# Fitting a nanobody to ribosomal RNA small subunit methyltransferase E

The nanobody covers a patch of loops, strands and helix where charged and nonpolar side chains mingle. This surface belongs to ribosomal RNA small subunit methyltransferase E from an Acidobacteriota bacterium. Every structure and binding outcome here is computed, not measured.

Target sequence: MRHRIYIDAIQPTVTVSGDEFHHSIRVVRLREGEAVEVFDRTGKMAHAIVESIARDQAVLKIGDEIASRESSLNITLAMAIIQMEKFELVLQKATELGVRAIIPLVTDRIELRAERYAGKHERWERILFEAVKQSGRSVVPAIESPASFDDVIALGGLKIVFDADASPSTVEPRDRVTLFIGPEGGWSERELALARDHGAHFQRLGPRRLRAETAAIVATAVIAARFADL

Starting nanobody: EVQLLESGGGEVQPGGSLRLSCAASGFTISTHLMSWYRQAPGKQREWVSEIYSNGITYYAESVKGRFTISRDNAKNTLYLQMSSLRAEDTAVYYCAKLFFGSDLGNGNHWGQGTLVTVKP

Here is the predicted structure of the unmutated complex.
Amino acid sequence: MRHRIYIDAIQPTVTVSGDEFHHSIRVVRLREGEAVEVFDRTGKMAHAIVESIARDQAVLKIGDEIASRESSLNITLAMAIIQMEKFELVLQKATELGVRAIIPLVTDRIELRAERYAGKHERWERILFEAVKQSGRSVVPAIESPASFDDVIALGGLKIVFDADASPSTVEPRDRVTLFIGPEGGWSERELALARDHGAHFQRLGPRRLRAETAAIVATAVIAARFADL
Amino acid sequence: EVQLLESGGGEVQPGGSLRLSCAASGFTISTHLMSWYRQAPGKQREWVSEIYSNGITYYAESVKGRFTISRDNAKNTLYLQMSSLRAEDTAVYYCAKLFFGSDLGNGNHWGQGTLVTVKP
Repeated sequence: MRHRIYIDAIQPTVTVSGDEFHHSIRVVRLREGEAVEVFDRTGKMAHAIVESIARDQAVLKIGDEIASRESSLNITLAMAIIQMEKFELVLQKATELGVRAIIPLVTDRIELRAERYAGKHERWERILFEAVKQSGRSVVPAIESPASFDDVIALGGLKIVFDADASPSTVEPRDRVTLFIGPEGGWSERELALARDHGAHFQRLGPRRLRAETAAIVATAVIAARFADL
Repeated sequence: EVQLLESGGGEVQPGGSLRLSCAASGFTISTHLMSWYRQAPGKQREWVSEIYSNGITYYAESVKGRFTISRDNAKNTLYLQMSSLRAEDTAVYYCAKLFFGSDLGNGNHWGQGTLVTVKP
């Protein structure tokens, strides 16, 4: 896989400096004449060649545009607040699976207070950004502030609640879906009733109990495959 | 203190256009999921549109293709551009910010609403 460089905007010739330059030259050790890929803030991608390398910047010659690797399927992952290291793993892996947005959920049975997630937005954006670069994507998923289950289940679109005790319902493919993953303690009856009131579908992920981070990653993959993104 | 102030409502002819504004204070709209809802007389509040922090937008089927949600981060203001308005679009329109708990604020924050009336 060719190295990917984030640039401000695709132009015939682009100068790369700062953190992207240092990562490309010092960490990856790119050389003049090497082929790379670039992507910009609008999600456009192109082939490029490292034209020259100076002390604190490099010049890229931009070639042909690359067709987007972004899915037409818009997956939002709404998952209960869990331990930070596990949540950050989910950010990485859901990004690799094509997720478009992630919403940390405050649910009845979470074991951590939402305040533990305060002040982490820059860190999470960096995690998502690196996962985008590594996976060949060009659009960074949204990472939202924590929100209550009640508020998120009331949003529009197709909603699927993953529940270990569910009798699965038939769900026709859609171009947009929100996946709800509960905490280790599962969903309360109040939450299940509210989800039914908002027309959510229920699914289960096999006969064994999964950890929340496992469930989030697996649910994303299963839905992507079922809706023909994989 | 989080505050949302909707404006731009009024009377309009069928097929006309309006732009609603929601001036936000106490938080930065660019880092939050923002939504528009509406409530017609005698009906429950219904979701209309949302914009995610990364700029991804979604619309209710009844308004898709006619309404556009957007924001101006420099003005900390959310917009709803409405076109091809119909009688059934008559409602009080609310912008909303999603968040939770007393430590981060109380549930959803709603504005006072702005009335849109599409003339018969």

Numbering runs sequentially along each chain, without an antibody scheme. Residues are the binder's unless marked as the target's. Each variant is built from and compared with the parent, the best design so far.

## 1. p.Ser53Thr, p.Leu104Lys, p.Gly105Arg

Would you expect these edits to loosen the binder's hold?

Result: No, the predicted hold tightens, and this becomes the parent. In CDR2, Thr53 keeps serine's hydrogen bonds to target Glu144 and adds packing, plausibly through its extra methyl group. CDR3 positions 104 and 105 make no lasting contact before or after. Elsewhere, Tyr37 gains a hydrogen bond to the target's Ala154 backbone, and Leu98 meets target Ala147. No single edit can take the credit.

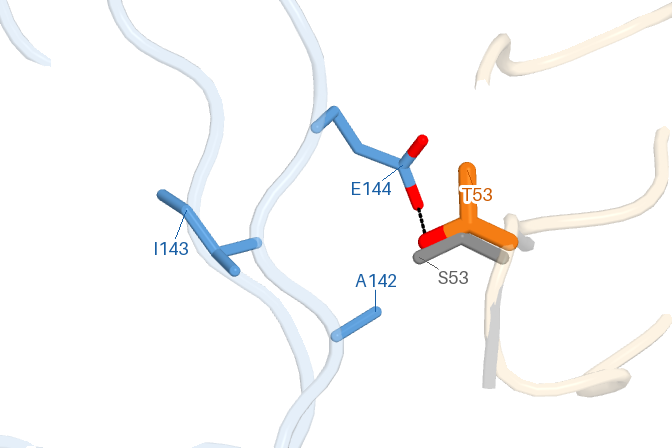
The p.Ser53Thr edit, old side chain gray and new orange, with target Ala142, Ile143 and Glu144 in blue. In every panel, a dashed line is a polar contact in that particular model; the discussion ignores those that don't recur across predictions.

## 2. p.Ile56Asp, p.Asn108Met

What is the verdict on this pair?

Result: Predicted to be beneficial, so both edits carry forward. Where Ile56 in CDR2 only grazes target Arg100, aspartate forms a salt bridge. In CDR3, the longer Met108 rests against target Asp151, whereas the parent's asparagine has no stable partner. Either gain could matter.

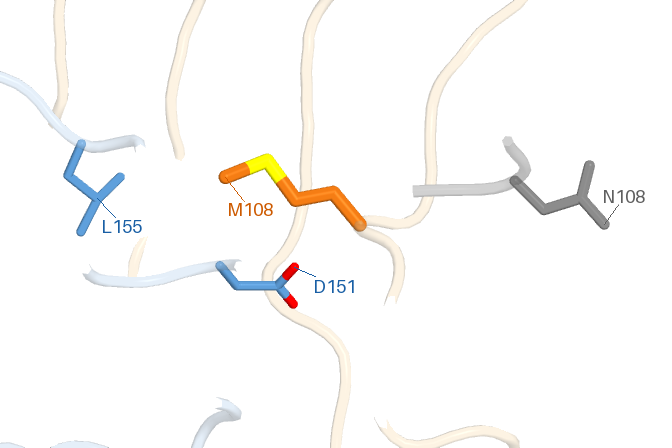
The p.Asn108Met edit near target Asp151 and Leu155, with the old binder overlaid on the new pose.

## 3. p.Ser102Phe, p.Asp103Trp

Is it true that these CDR3 aromatics would leave binding unaffected?

Result: No, predicted binding drops. The backbone of residue 102 loses its hydrogen bond to target Glu115, and neither ring finds a lasting contact in return.

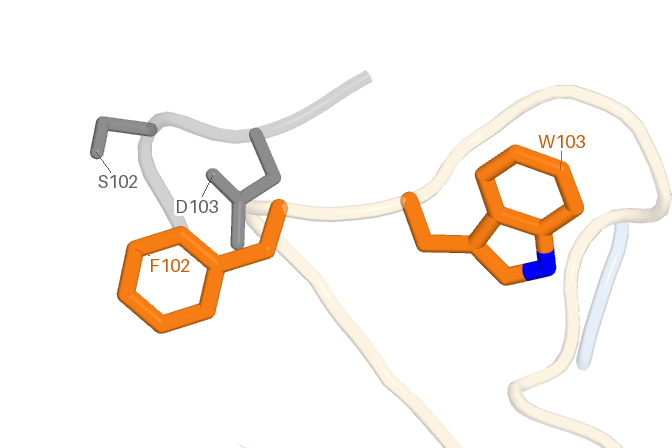
The p.Ser102Phe and p.Asp103Trp edits, with the old binder overlaid on the new pose.

## 4. p.Leu98Ile, p.Asn106Gly, p.Gly107Ser

Would you expect these CDR3 edits to loosen the hold?

Result: No, the modelled hold is about the same, and the parent stays. Like leucine, Ile98 lies against target Ala147, Asp151 and Leu155. Position 106 remains peripheral, and a new hydrogen bond from the Ser107 backbone to target Asp151 brings no evident net gain.

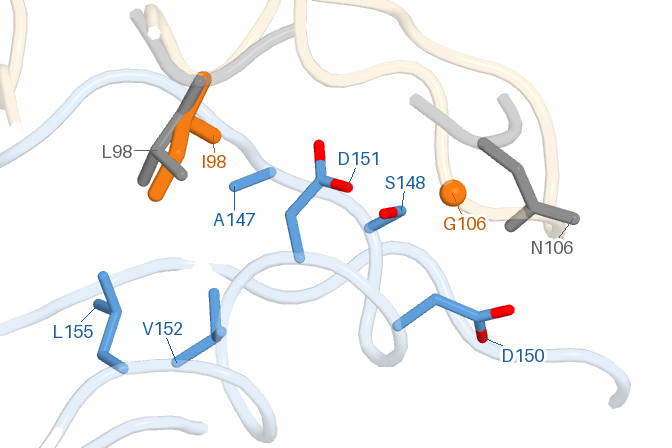
The p.Leu98Ile and p.Asn106Gly edits with target Ala147, Ser148, Asp151 and Leu155.

## 5. p.Tyr52Glu, p.Tyr58Asp

Your verdict on trading these CDR2 rings for acids?

Result: Strongly detrimental in the prediction, with no reliable binding pose. In the parent, Tyr52 covers target Ala101, Ala142 and Glu144, while Tyr58 hydrogen-bonds to target Asn74 and leans on target Arg176. The acids probably forfeit that packing, and Glu52 may repel target Glu144.

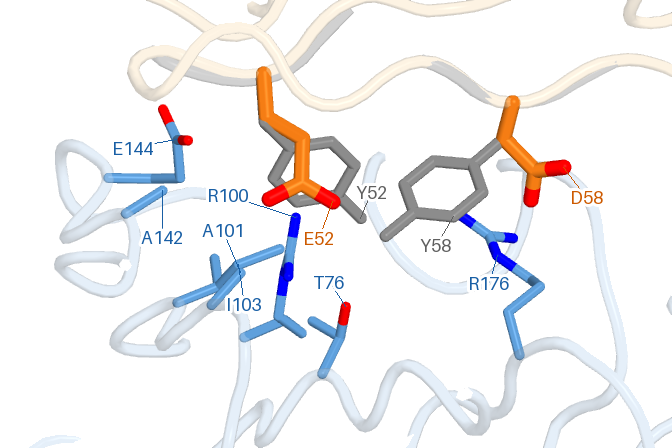
The p.Tyr52Glu and p.Tyr58Asp edits on the parent's pose, near target Ala101, Glu144 and Arg176.

## 6. p.Thr53Met, p.Asn54Val, p.Gly101Lys

Would these edits leave binding unaffected?

Result: No, computed binding falls steeply, and the binder's placement becomes uncertain. Methionine and valine cannot reproduce the side-chain hydrogen bonds from Thr53 to target Glu144 and from Asn54 to the target backbone at Arg100 and Val140. That is a likely cause, though lysine also adds bulk where Gly101 brushes target Glu115.

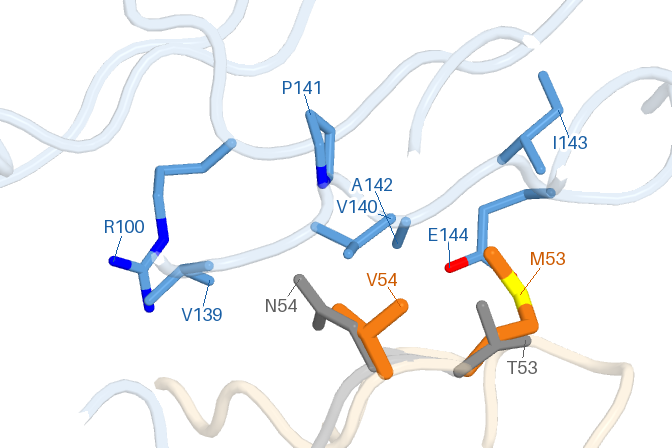
The p.Asn54Val and p.Thr53Met edits on the parent's pose, near target Arg100, Val140 and Glu144.

## 7. p.Thr53Glu, p.Met108Asn

Would you expect this pair to loosen the hold?

Result: Yes, the predicted hold loosens greatly, leaving no trustworthy pose. Glu53 would put a negative charge beside target Glu144, threonine's partner. Losing methionine's packing against target Asp151 may contribute, but earlier designs dock with Asn108, making Glu53 the stronger suspect.

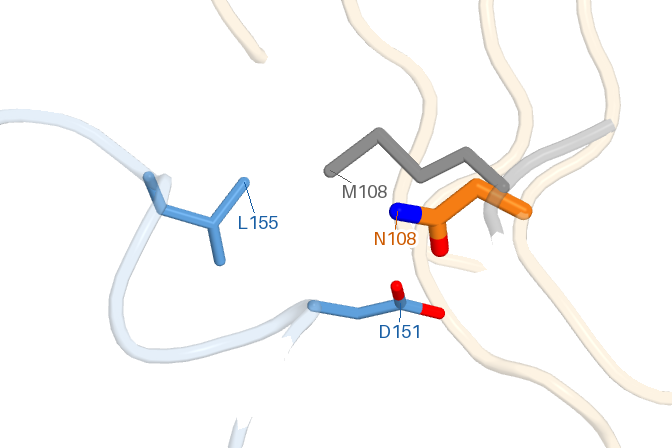
The p.Met108Asn edit on the parent's pose, near target Asp151 and Leu155.

## 8. p.Thr31Asn, p.Leu33Ile

What is the verdict on these CDR1 edits?

Result: Detrimental, as modelled. Ile33 still touches target Glu144 and Leu155 but loses its backbone hydrogen bond to the former, perhaps because branching near the main chain shifts the loop. Position 31 loses its faint contact with target Ser145. In CDR2, Tyr52 releases target Ala142 and Asn54 its bond to target Arg100, although Glu50 gains one to target Gly156.

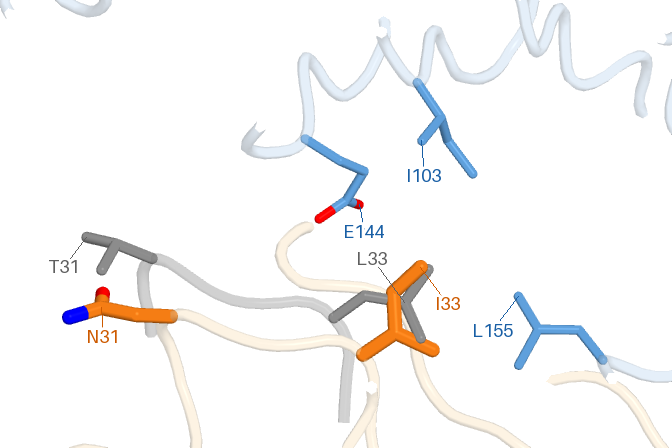
The p.Leu33Ile and p.Thr31Asn edits with target Ile103, Glu144 and Leu155.

## 9. p.Leu33Trp, p.Phe100Arg

Is it true that this pair would leave binding unaffected?

Result: No, predicted binding drops sharply, and no dependable pose emerges. Tryptophan may be too large for leucine's place against target Glu144 and Leu155. In CDR3, arginine brings charge to where Phe100 meets the target's nonpolar Ala114 and Pro146.

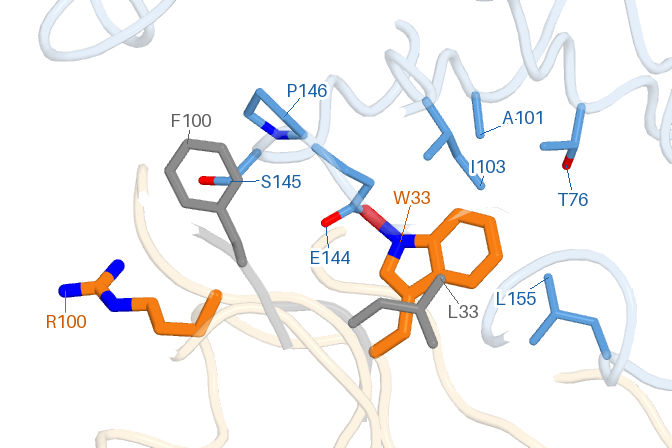
The p.Leu33Trp and p.Phe100Arg edits with target Glu144, Pro146 and Leu155.

## 10. p.Glu50Trp, p.Tyr52Val

Would you expect these CDR2 edits to loosen the hold?

Result: Yes, the computed hold is far looser, with no convincing pose. Glu50 lies against target Leu155 and forms a salt bridge with target Arg176, which tryptophan cannot replace. Valine probably also covers less surface than the Tyr52 ring.

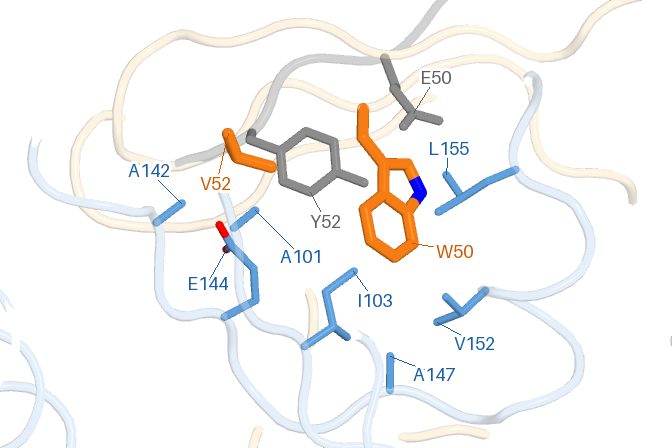
The p.Tyr52Val and p.Glu50Trp edits with target Ala101, Glu144 and Leu155.

## 11. p.His32Asn, p.Asp56Ile, p.Arg105Gly

Your verdict on this edit to each CDR?

Result: Predicted to be strongly detrimental. Ile56 touches target Arg100 but cannot pair with its charge. In the current parent, Arg105 forms salt bridges with target Asp108 and Asp150, despite nearby target Arg190, and glycine gives these up. Position 32 is marginal either way, so the lost charge pairs seem the likeliest explanation.

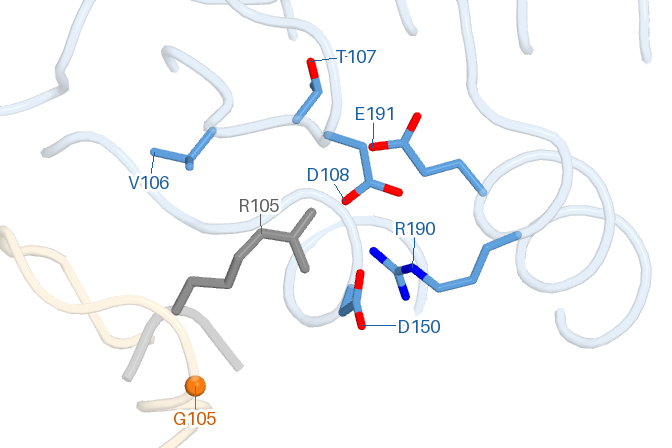
The p.Arg105Gly edit with target Asp108, Asp150 and Arg190.

## 12. p.Tyr52Phe, p.Phe100Gly

Would removing this hydroxyl and this ring leave binding unaffected?

Result: Yes, predicted binding is essentially unaffected, and the parent stays. Phe52 keeps tyrosine's packing and also reaches target Thr76, suggesting that the ring matters more than the hydroxyl. Gly100 gives up packing against target Ala114 and Pro146 at no apparent net cost.

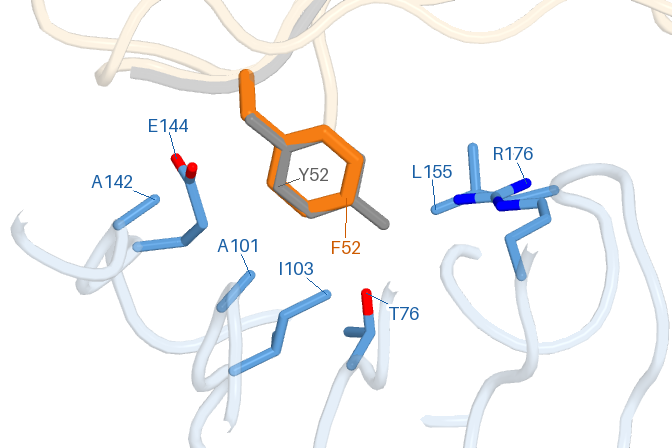
The p.Tyr52Phe edit with target Thr76, Ala101, Ala142 and Glu144.

## 13. p.Phe100Ser, p.Asn106Gly

Would you expect these smaller CDR3 residues to loosen the hold?

Result: No, the modelled hold tightens, and this becomes the parent. Ser100 merely skims target Ser145 and Pro146 in place of the ring's packing, and position 106 stays peripheral. Glu50 gains a hydrogen bond to the target's Gly156 backbone, but the edited residues' own contacts do not explain the improvement.

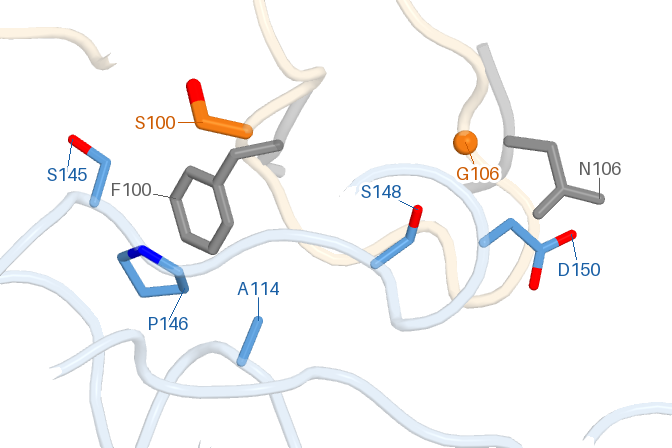
The p.Phe100Ser and p.Asn106Gly edits with target Ala114, Ser145, Pro146 and Ser148.

## 14. p.Thr53Tyr, p.Phe99Trp

What is the verdict on enlarging these side chains?

Result: Strongly detrimental by prediction, with the binder no longer reliably placed. Tyrosine may not fit where Thr53 grips target Glu144. In CDR3, tryptophan could disturb the hydrogen bond from the Phe99 backbone to target Asp151.

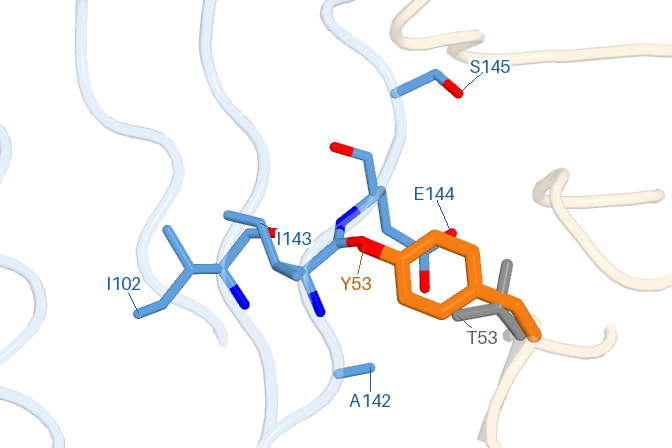
The p.Thr53Tyr edit on the parent's pose, near target Ala142, Ile143 and Glu144.

## 15. p.Leu33Lys, p.Tyr58Trp

Is it true that these edits would leave binding unaffected?

Result: No, expected binding falls a long way, without a credible pose. Lysine would bring charge to leucine's nonpolar contact with target Leu155. Tryptophan lacks tyrosine's hydroxyl, the likely link to target Asn74, and may sit differently against target Arg176. Either could be responsible.

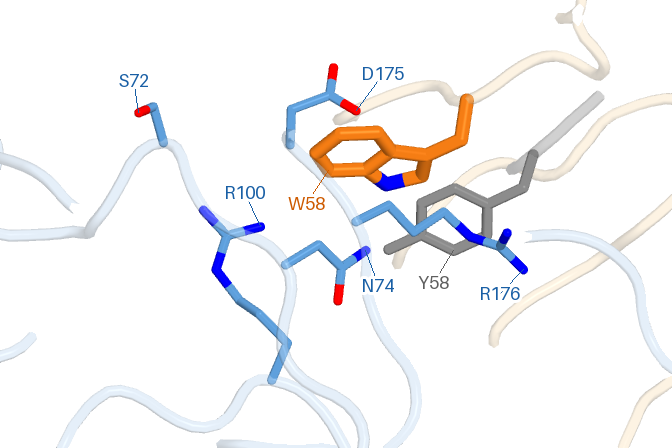
The p.Tyr58Trp edit with target Asn74, Asp175 and Arg176.

## 16. p.Tyr52Leu, p.Phe99Leu

Would you expect these leucines to loosen the hold?

Result: Yes, the predicted hold loosens. Leu52 still meets target Glu144 but trades target Ala101 for Ala142. The backbones of residues 99 and 108 lose their hydrogen bonds to target Asp151, and Glu50 loses its bond to target Gly156. One or both rings may help position their neighbours.

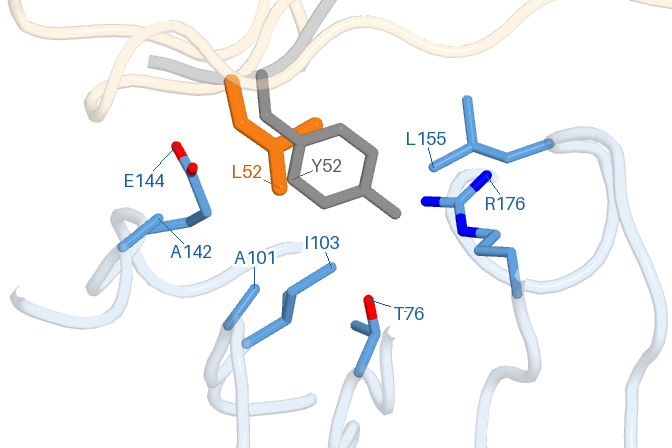
The p.Tyr52Leu edit with target Ala101, Ala142 and Glu144.

## 17. p.Glu50Asn, p.Gly101Phe

Your verdict on this pair?

Result: Strongly detrimental, as computed. Shorter, neutral Asn50 loses the salt bridge to target Arg176 and the hydrogen bond to target Gly156, and hardly reaches target Leu155. In CDR3, Phe101 gains packing against target Ala114, Ala118 and Pro146, which apparently cannot compensate.

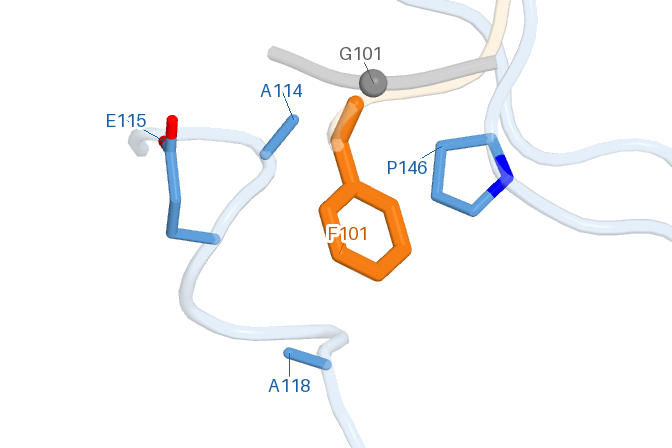
The p.Gly101Phe edit with target Ala114, Glu115, Ala118 and Pro146.

## What this target wants from a binder

Variant 13 is the best design, predicted to bind far better than the start. It carries p.Ser53Thr, p.Ile56Asp, p.Phe100Ser, p.Leu104Lys, p.Gly105Arg, p.Asn106Gly and p.Asn108Met.

Final sequence: EVQLLESGGGEVQPGGSLRLSCAASGFTISTHLMSWYRQAPGKQREWVSEIYTNGDTYYAESVKGRFTISRDNAKNTLYLQMSSLRAEDTAVYYCAKLFSGSDKRGGMHWGQGTLVTVKP

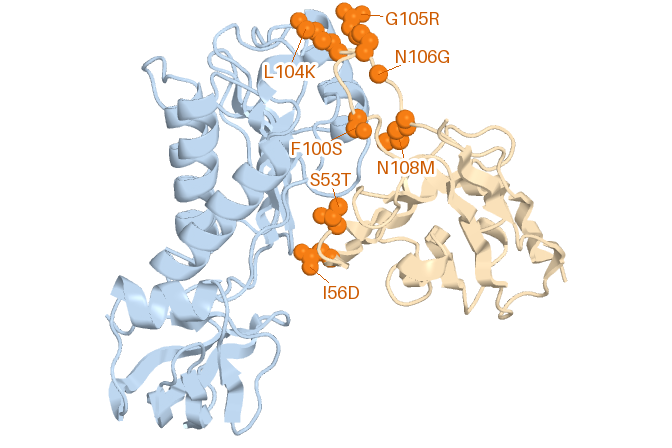
The final complex, target pale blue and binder pale orange, with side chains that differ from the start as orange spheres.

Because edits come in groups, each position's preference is an inference. The predictions favor an interface centred on CDR2: a small hydroxyl-bearing residue at 53 for target Glu144, an aromatic ring at 52, Asn54 beside target Ala142, and Tyr58 against target Asn74 and Arg176. Aliphatic Leu33 and Leu98 cover target Leu155.

They also favor complementary charges, with Glu50 facing target Arg176, Asp56 facing target Arg100, and Lys104 and Arg105 near target Asp108. Phe99 and Met108 hold target Asp151 through their backbones, while positions 100 and 106 can be small.

The predictions disfavor designs with bulk or charge at 33 and 53, without the rings at 52 and 58, or with broken salt bridges. Extra aromatics at 101 to 103 show no predicted benefit in the combinations tried.